# Designing a Minibinder for a Pyridoxamine 5'-Phosphate Oxidase N-Terminal Domain-Containing Protein

The target is a pyridoxamine 5'-phosphate oxidase N-terminal domain-containing protein.

Target sequence: MKEELRARARAVIDGNLYMVLATVGPDGAPWASPVFYATEDGRDFYWMSSPEVTHSRNVAHEPRVSIVLHDSTAKVGTAAPLALYLSARAEELDGDGIPEALRVYPGDPSRGGRPPAPEAVRAPGKWRMYRARVTEYSVICPRDGGPCAEHGLDHEHRTTLEL

Starting binder sequence: SKKPSFDPPYLFENPKEIVEVLLELAREKGDEALLAAAKNLKKLVDADPESEEAEDLLMLIMSYVAGNPEKLERFAELVAER

The predicted pose of the binder on its target:
């Protein structure tokens, strides 16, 4: 069960090009943004964005973020889990963080991303590299949406997973 | 020849072309949700191709397309044909 869930979670990470990044602004308002990501270890997730867009400004204010990866290729009625939830800390990269990010981003060439020139992802370039470092993974508990005696709950819930 | 690219710089450098590809893909696949989204994207791009709203919608649409391997492959072919 847990090893099967880990394999499914890795497949969700490997099978997507975009993730939904949830950030929080100075007023506490939530913001959701799809970003094109790359990761080699499923722990550090990299993406490229302008530092002036809302989710980048939010990360600069509050580094705690939430991420959802959803397997949108699954047909309705397919067995769960179809989503992976990540708690992470995100930051804009500078200095030595940029070459480290570019070793991973944009991932395998088959994903269709183009590696940026390093000067394009630092001032005065338009773009920056970002990293979210995952602190917790979770999935929907593999229960059939009914009561879960194993976790003492009478409803659907998320359960943590170690990758 | 054109190489398809799904990363922000390529998509944001060619927004009018990408809109037309998305409209064609939606019609070809009979995908009414994609068609409606692509029409909304066209309005935003026509008004201001560099607006954050246009970029957000484009990324959302590409996330949807990328979630369907058949549609993603066809998107790439349509880009390459242009």
């Amino acid at each position: 069960m847990k090893e099967e869930l880990r394999a499914r979670a890795r497949a969700v990470i490997d099978g997507n090009l975009y993730m939904v990044l949830a950030t929080v602004g100075p007023d506490g308002a939530p913001w959701a943004s799809p970003v094109f990501y790359a990761t080699e270890d499923g722990r550090d997730f990299y993406w490229m964005s302008s530092p002036e867009v809302t989710h980048s400004r939010n990360v600069a204010h509050e580094p705690r973020v939430s991420i959802v990866l959803h397997d949108s290729t699954a047909k309705v009625g397919t067995a769960a889990p179809l989503a992976l939830y990540l708690s992470a800390r995100a930051e804009e990269l500078d200095g030595d963080g940029i070459p480290e990010a570019l070793r991973v981003y944009p991932g395998d060439p088959s994903r269709g991303g183009r590696p940026p020139a390093p000067e394009a992802v630092r001032a005065p370039g338009k773009w920056r590299m970002y990293r979210a470092r995952v602190t917790e993974y979770s999935v929907i508990c593999p229960r059939d949406g009914g009561p879960c005696a194993e976790h003492g709950l009478d409803h659907e819930h998320r359960t943590t997973l170690e990758l | 020849s054109k190489k398809p690219s799904f990363d922000p710089p390529y998509l944001f450098e060619n927004p009018k072309e990408i809109v037309e590809v998305l409209l064609e893909l939606a019609r070809e696949k009979g995908d009414e949700a994609l068609l409606a989204a692509a029409k909304n994207l066209k309005k935003l791009v026509d008004a201001d191709p560099e607006s954050e709203e246009a970029e957000d919608l484009l990324m959302l649409i590409m996330s949807y397309v990328a979630g369907n391997p058949e549609k993603l492959e066809r998107f790439a072919e349509l880009v390459a044909e242009r």

Nothing below was measured in a laboratory: the structures are computed, and each effect was called from how a structure prediction model rated the interface.

## 1. P8W/S63F

The P8W/S63F mutant was predicted to bind the target far worse than the parent sequence, meaning the best design so far, which here was the starting one. P8 opens the binder's helix 1 and only grazed the target's F36, M48 and Y105. S63, on helix 3, lay against the target's Y18. With both swaps in place, the model could not settle on a way to dock the binder, so there are no new contacts to read. Both swaps put a large aromatic ring where a small side chain had been, and crowding may be the reason. The two were made together, so the loss cannot be assigned to either. The parent sequence stayed as it was.

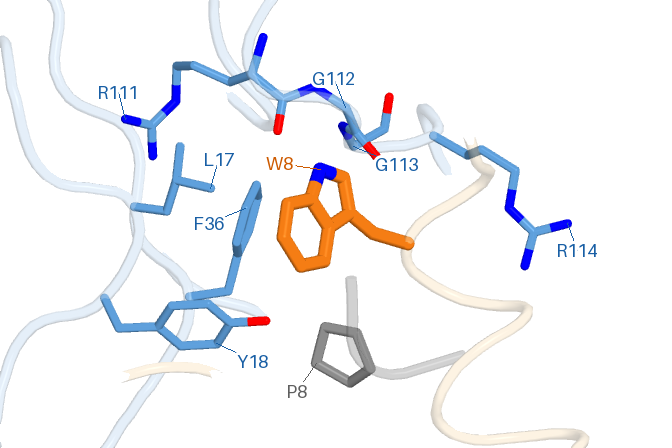
Close-up of P8W laid onto the earlier design's pose, with the old side chain in gray, the new one in orange and target residues including F36, G112 and R114 in blue. In every panel, a dashed line is a polar contact in that particular model; some don't hold up in repeat predictions, and the text doesn't count them.

## 2. K2N/N40S

Following the K2N/N40S swaps, the target was predicted to be bound better than by the parent sequence. K2 sits in the binder's leading loop and N40 on helix 2. Neither had a steady contact with the target before, and neither N2 nor S40 gained one. The contacts therefore do not explain the improvement, and it would be a mistake to invent a bond for it. Both swaps were carried forward into the new parent sequence.

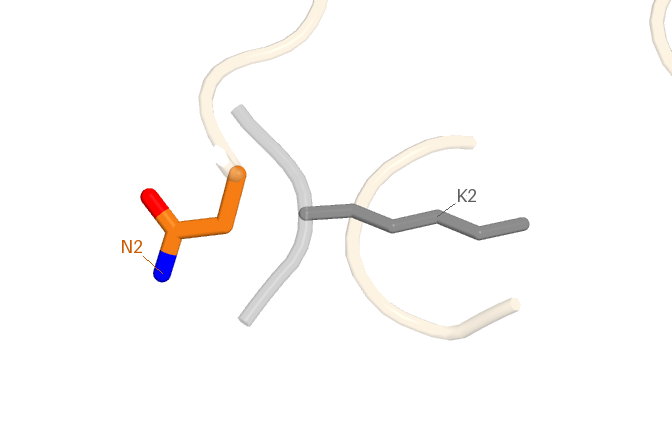
Close-up of K2N, with no target residue near enough to be drawn.

## 3. D7E/E55D

Once D7E/E55D was in the sequence, the predicted affinity was lower. D7, in the leading loop, had been in contact with the target's F36, G113 and R114. E7 still touched F36 and G113, and its side chain hydrogen-bonded to the backbone of R114, but it no longer lay against R114's side chain. E55, on helix 3, had only brushed the target's V53, and D55 lost even that. Elsewhere, the binder's P8 and F12 both let go of the target's W127. Both swaps kept the negative charge and changed only the length of the side chain, so the fit may matter here as well as the charge. Neither swap was tested alone, and neither was kept.

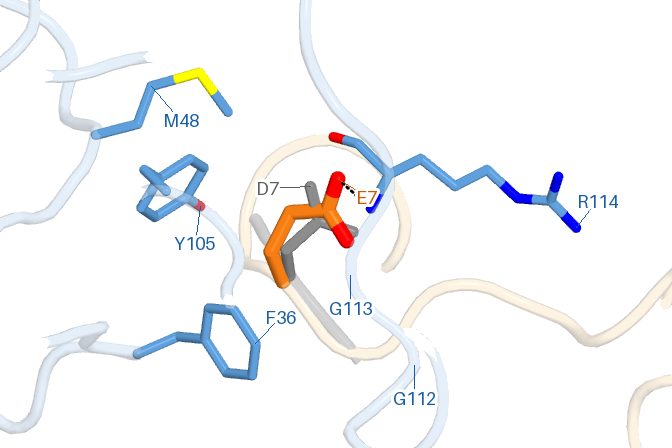
Close-up of D7E, with the target's F36, M48, Y105, G112, G113 and R114.

## 4. P9Q/M59F/S63N

Entry for the P9Q/M59F/S63N mutant. Verdict: a badly impaired binder, by prediction. In the parent sequence, P9 on helix 1 rested on the target's M48 and W127. On helix 3, M59 touched Y18, P34 and V35, while S63 touched Y18. The model found no docking it could trust for the triple mutant. P9Q placed a polar side chain against two greasy target residues, which may have cost something, but three simultaneous swaps leave the blame shared. None was carried forward.

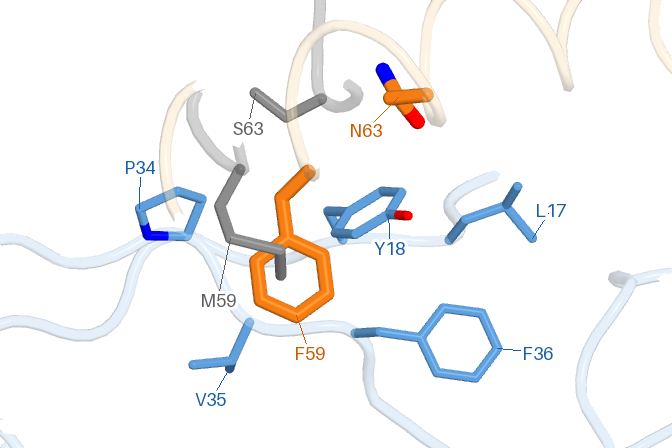
Close-up of M59F and S63N, with the target's L17, Y18, P34, V35 and F36.

## 5. S5L/E52D

The outcome of S5L/E52D was a large predicted loss of binding to the target. S5, in the leading loop, had hydrogen-bonded through its side chain to the backbone of the target's G112. E52, on helix 3, did more: it lay against V53 and T54 and hydrogen-bonded to both the backbone and the side chain of T54. The mutant had no reliable docked arrangement. Leucine cannot make a side-chain hydrogen bond, and aspartate is shorter than glutamate, so either swap could have given up polar contacts. This mutant cannot say which mattered more, and the parent sequence was retained.

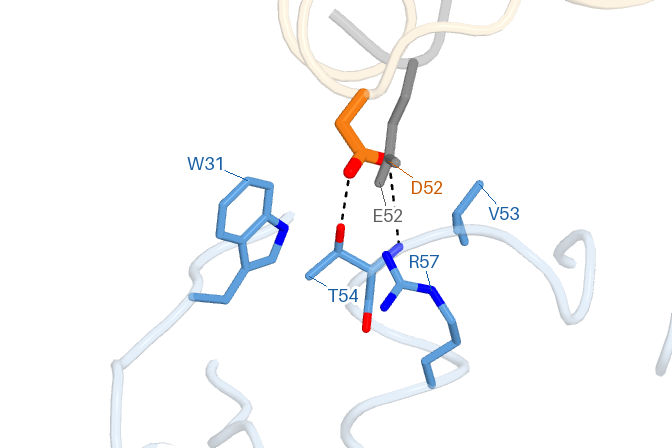
Close-up of E52D, with the target's W31, V53, T54 and R57.

## 6. L60A/L72K

The L60A/L72K mutant was predicted to bind the target better than the parent sequence. L60, on helix 3, had lain against the target's P34, and the much smaller A60 only skimmed it. L72, on helix 4, had just reached the target's L17, whereas K72 made fuller contact. The hydrogen bond from S5 to the backbone of G112 disappeared. One plausible reading is that lysine's long, partly greasy chain suits L17, but the mutant does not separate that from the effect of trimming L60. Both swaps joined the parent sequence.

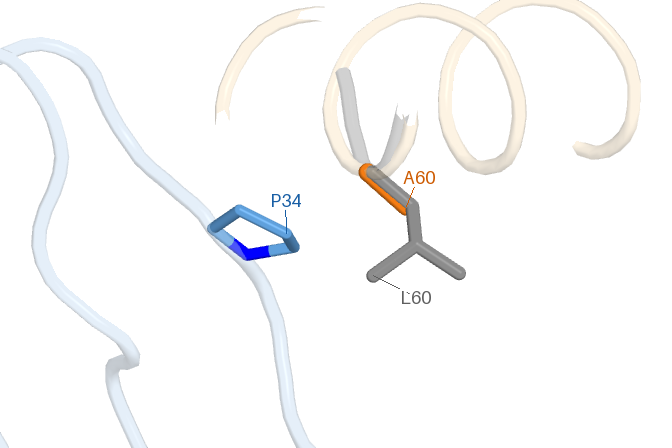
Close-up of L60A, with the target's P34.

## 7. E52W/A66L

Following E52W/A66L, the target was predicted to be bound far worse than by the parent sequence. E52 was still making its contacts with V53 and T54, including the two hydrogen bonds to T54. A66, further along helix 3, sat against the target's L17 and Y18. Afterward the model could no longer place the binder with confidence. Tryptophan has no carboxylate to replace glutamate's, and leucine is bulkier than alanine, so lost polar contacts and crowding are both possible causes. Neither swap was kept.

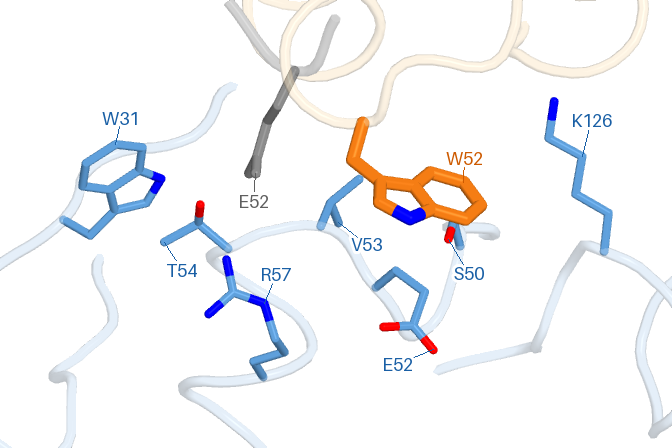
Close-up of E52W, with target residues including W31, V53, T54 and R57.

## 8. F6E/P9Q

Once F6E/P9Q was in the sequence, the predicted affinity was far lower. F6, in the leading loop, had its ring against the target's L17, F36 and G112, while its backbone hydrogen-bonded to Y18 and to the backbone of G112. P9 still rested on M48 and W127. No dependable docked pose came out of the mutant. F6E put a negative charge where a greasy ring had met greasy residues, a likely source of trouble, although P9Q came with it. The parent sequence was unchanged.

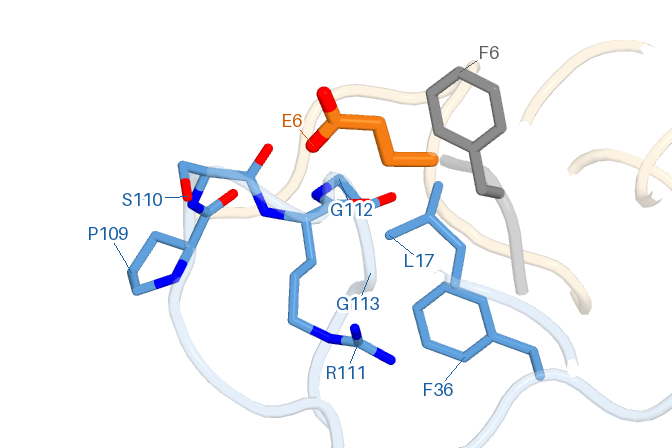
Close-up of F6E laid onto the earlier design's pose, with target residues including L17, F36 and G112.

## 9. P15S/E55Q/A76K

Entry for the P15S/E55Q/A76K mutant. Verdict: a greatly improved binder, by prediction. P15 on helix 1 and A76 on helix 4 had no steady contact with the target, and their replacements had none either. E55 on helix 3 had grazed V53, and Q55 did not. The changes appeared elsewhere: S5 regained its hydrogen bond to the backbone of G112 and also met R114, while D7 lost its contacts with F36 and G113, and K72 lost its contact with L17. Such a mixed exchange does not account for so large a gain. All three swaps were carried forward as a group, with no credit assigned to any one.

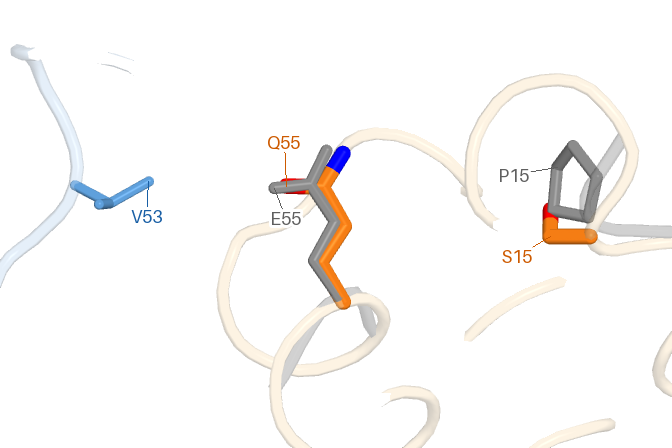
Close-up of E55Q and P15S, with the target's V53.

## 10. F6P/E52V/M62F

The outcome of F6P/E52V/M62F was a large predicted loss of binding to the target. F6 had been holding L17, Y18, F36 and G112, along with its two backbone hydrogen bonds. E52 had its contacts with V53 and T54, and M62, on helix 3, touched Y18. The model had no confidence in any placement of the mutant. F6P removed an aromatic ring and E52V removed a charged, hydrogen-bonding group, and either could plausibly hurt. With M62F changed as well, the causes remain tangled. The parent sequence stood.

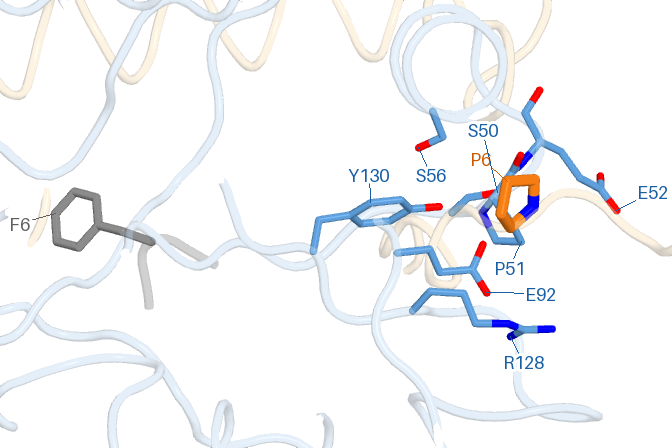
Close-up of F6P laid onto the earlier design's pose, with target residues including S50, P51, E52 and R128.

## 11. G67A

The G67A mutant was predicted to bind the target about as well as the parent sequence. G67 lies on helix 3, and its backbone hydrogen-bonded to the target's S72. A67 kept that bond, which is reasonable, since the swap adds only a small methyl group and the bond belongs to the backbone. The binder's P69 lost its contact with T73, with no clear predicted cost. The swap was not carried forward.

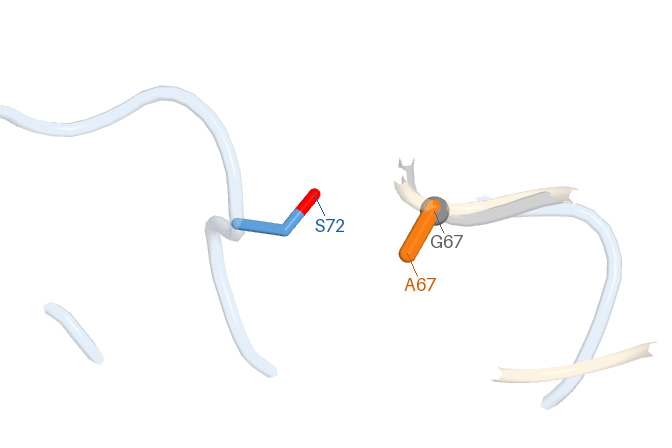
Close-up of G67A, with the target's S72.

## 12. S5V

Following S5V, the target was predicted to be bound better than by the parent sequence. S5 had used its side chain to hydrogen-bond to the backbone of G112 and had also touched R114. V5 cannot make that side-chain bond, but its backbone bonded to the backbone of G112 instead. Nearby, P4 came up against R114, and D7 gained both a backbone bond to G112 and contact with G113, while P8 left W127. This was a single swap, so the predicted gain belongs to it, perhaps through the resettled loop. V5 was carried forward.

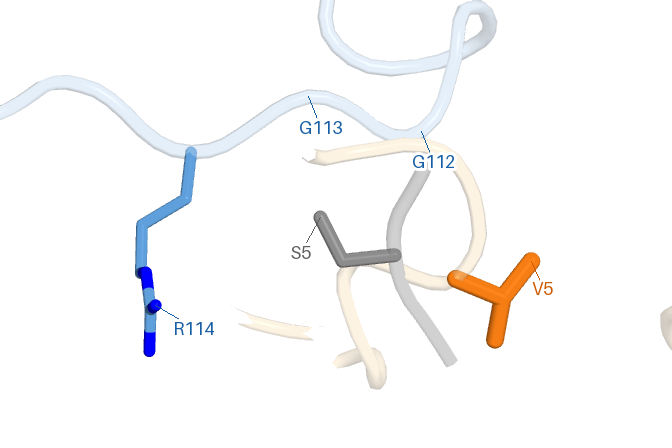
Close-up of S5V, with the target's G112, G113 and R114.

## 13. F6H

Once F6H was in the sequence, the predicted affinity was far lower. F6 was still set against L17, Y18, F36 and G112, with its backbone bonded to Y18 and G112. The mutant gave no trustworthy docking. Histidine is also a ring, but a smaller and more polar one, so being aromatic was apparently not enough. Nothing else was changed, so this loss can be laid to position 6. F6 was retained.

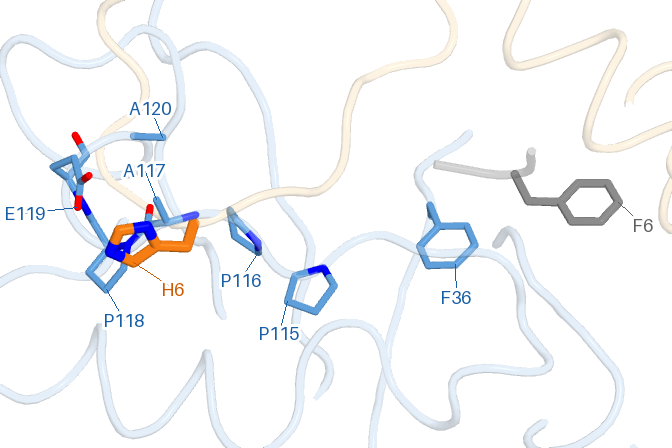
Close-up of F6H laid onto the earlier design's pose, with target residues including F36, P115, P116 and E119.

## 14. E52D/K72E

Entry for the E52D/K72E mutant. Verdict: a severely impaired binder, by prediction. Here the model did give a readable pose. E52 had touched V53 and T54 and made two hydrogen bonds to T54, whereas D52 had no steady contact with the target at all. K72 had lain against L17, and E72 only skimmed it. M59 also lost V35. Aspartate's shorter side chain may explain the missing contacts at position 52, but the swap at position 72 could have contributed to the loss. The parent sequence kept E52 and K72.

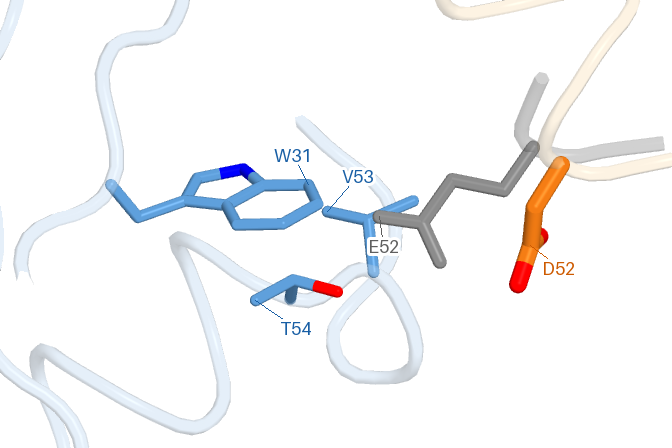
Close-up of E52D, with the target's W31, V53 and T54.

## 15. P9M

The outcome of P9M was no real change in predicted binding to the target. P9 had rested on M48 and W127. M9 kept both and added R114 and P116, as a longer, flexible side chain might. The extra contacts brought no clear predicted benefit, a reminder that counting neighbors is not the same as predicting affinity. P9 remained in the parent sequence.

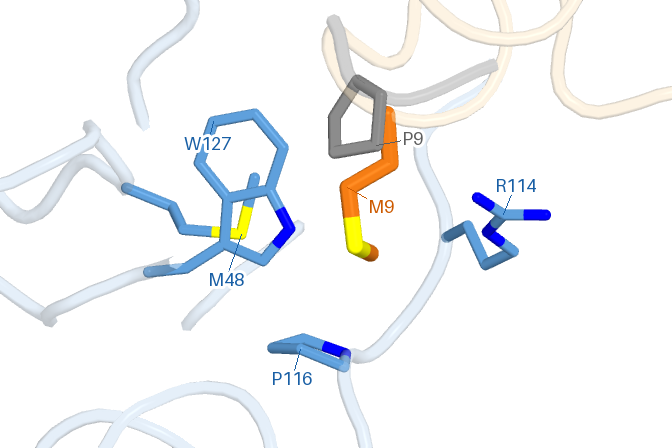
Close-up of P9M, with the target's M48, R114, P116 and W127.

## 16. P9M/S63A

The P9M/S63A mutant was predicted to bind the target about as well as the parent sequence. M9 again touched M48, R114, P116 and W127. A63 stayed against Y18 just as S63 had, so the serine's hydroxyl was probably not essential there. Neither swap was carried forward.

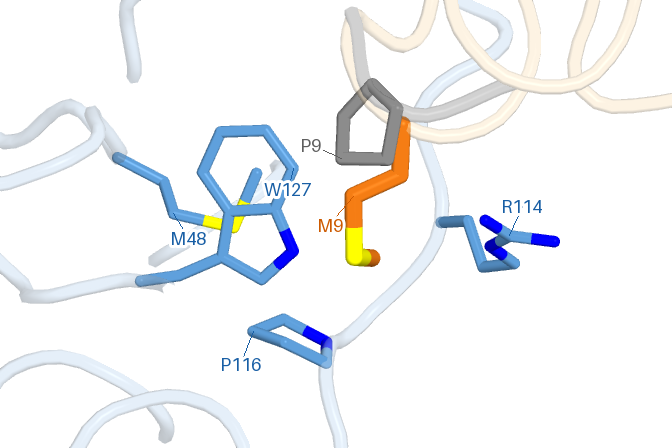
Close-up of P9M in the P9M/S63A mutant, with the target's M48, R114, P116 and W127.

## The best design and what this target wants

The best design overall was the S5V mutant. It carries K2N, N40S, L60A, L72K, P15S, E55Q, A76K and S5V, and its predicted binding is far better than the starting design's.

Final binder sequence: SNKPVFDPPYLFENSKEIVEVLLELAREKGDEALLAAAKSLKKLVDADPESEEAQDLLMAIMSYVAGNPEKKERFKELVAER

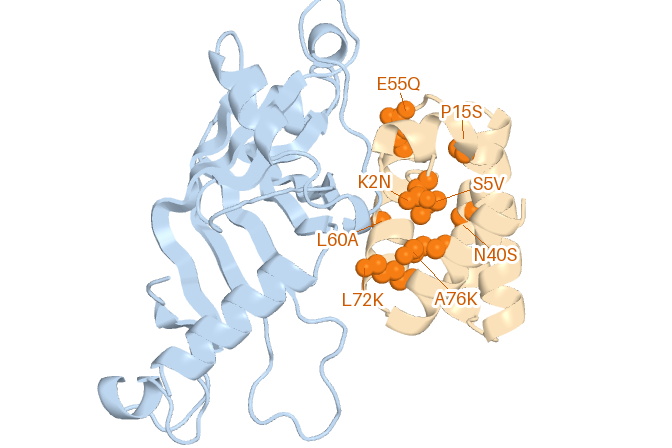
The whole final complex, with the target in pale blue, the binder in pale orange and the side chains that differ from the start as orange spheres.

The predictions favor a binder that holds this target in two places. In the leading loop, position 6 wants phenylalanine, set among L17, Y18, F36 and G112. Histidine alone was predicted to be very costly, and the mutants carrying glutamate or proline there fared just as badly, though with other swaps alongside. Beside it, valine at position 5 was favored over serine. Aspartate at position 7 looks worth keeping near R114, although its lengthening was tested only together with E55D.

On helix 3, glutamate at position 52 appears to anchor the binder to T54. Every mutant that replaced it, with aspartate, tryptophan or valine, was predicted to be far worse, but always with a partner swap, so the case is strong rather than settled. Position 63, against Y18, seems to tolerate small side chains such as serine or alanine. The mutants with phenylalanine or asparagine there did badly, again in company.

Position 9 accepts proline or methionine against M48 and W127, while glutamine appeared only in failing combinations. At position 72, lysine suits the neighborhood of L17 at least as a working choice, though it was never tested alone. Finally, swaps that never touch the target can still shift the prediction, for reasons the contacts do not reveal. What to avoid, then, is polar or charged replacement of F6, loss of E52, and added bulk at snug positions without testing it singly.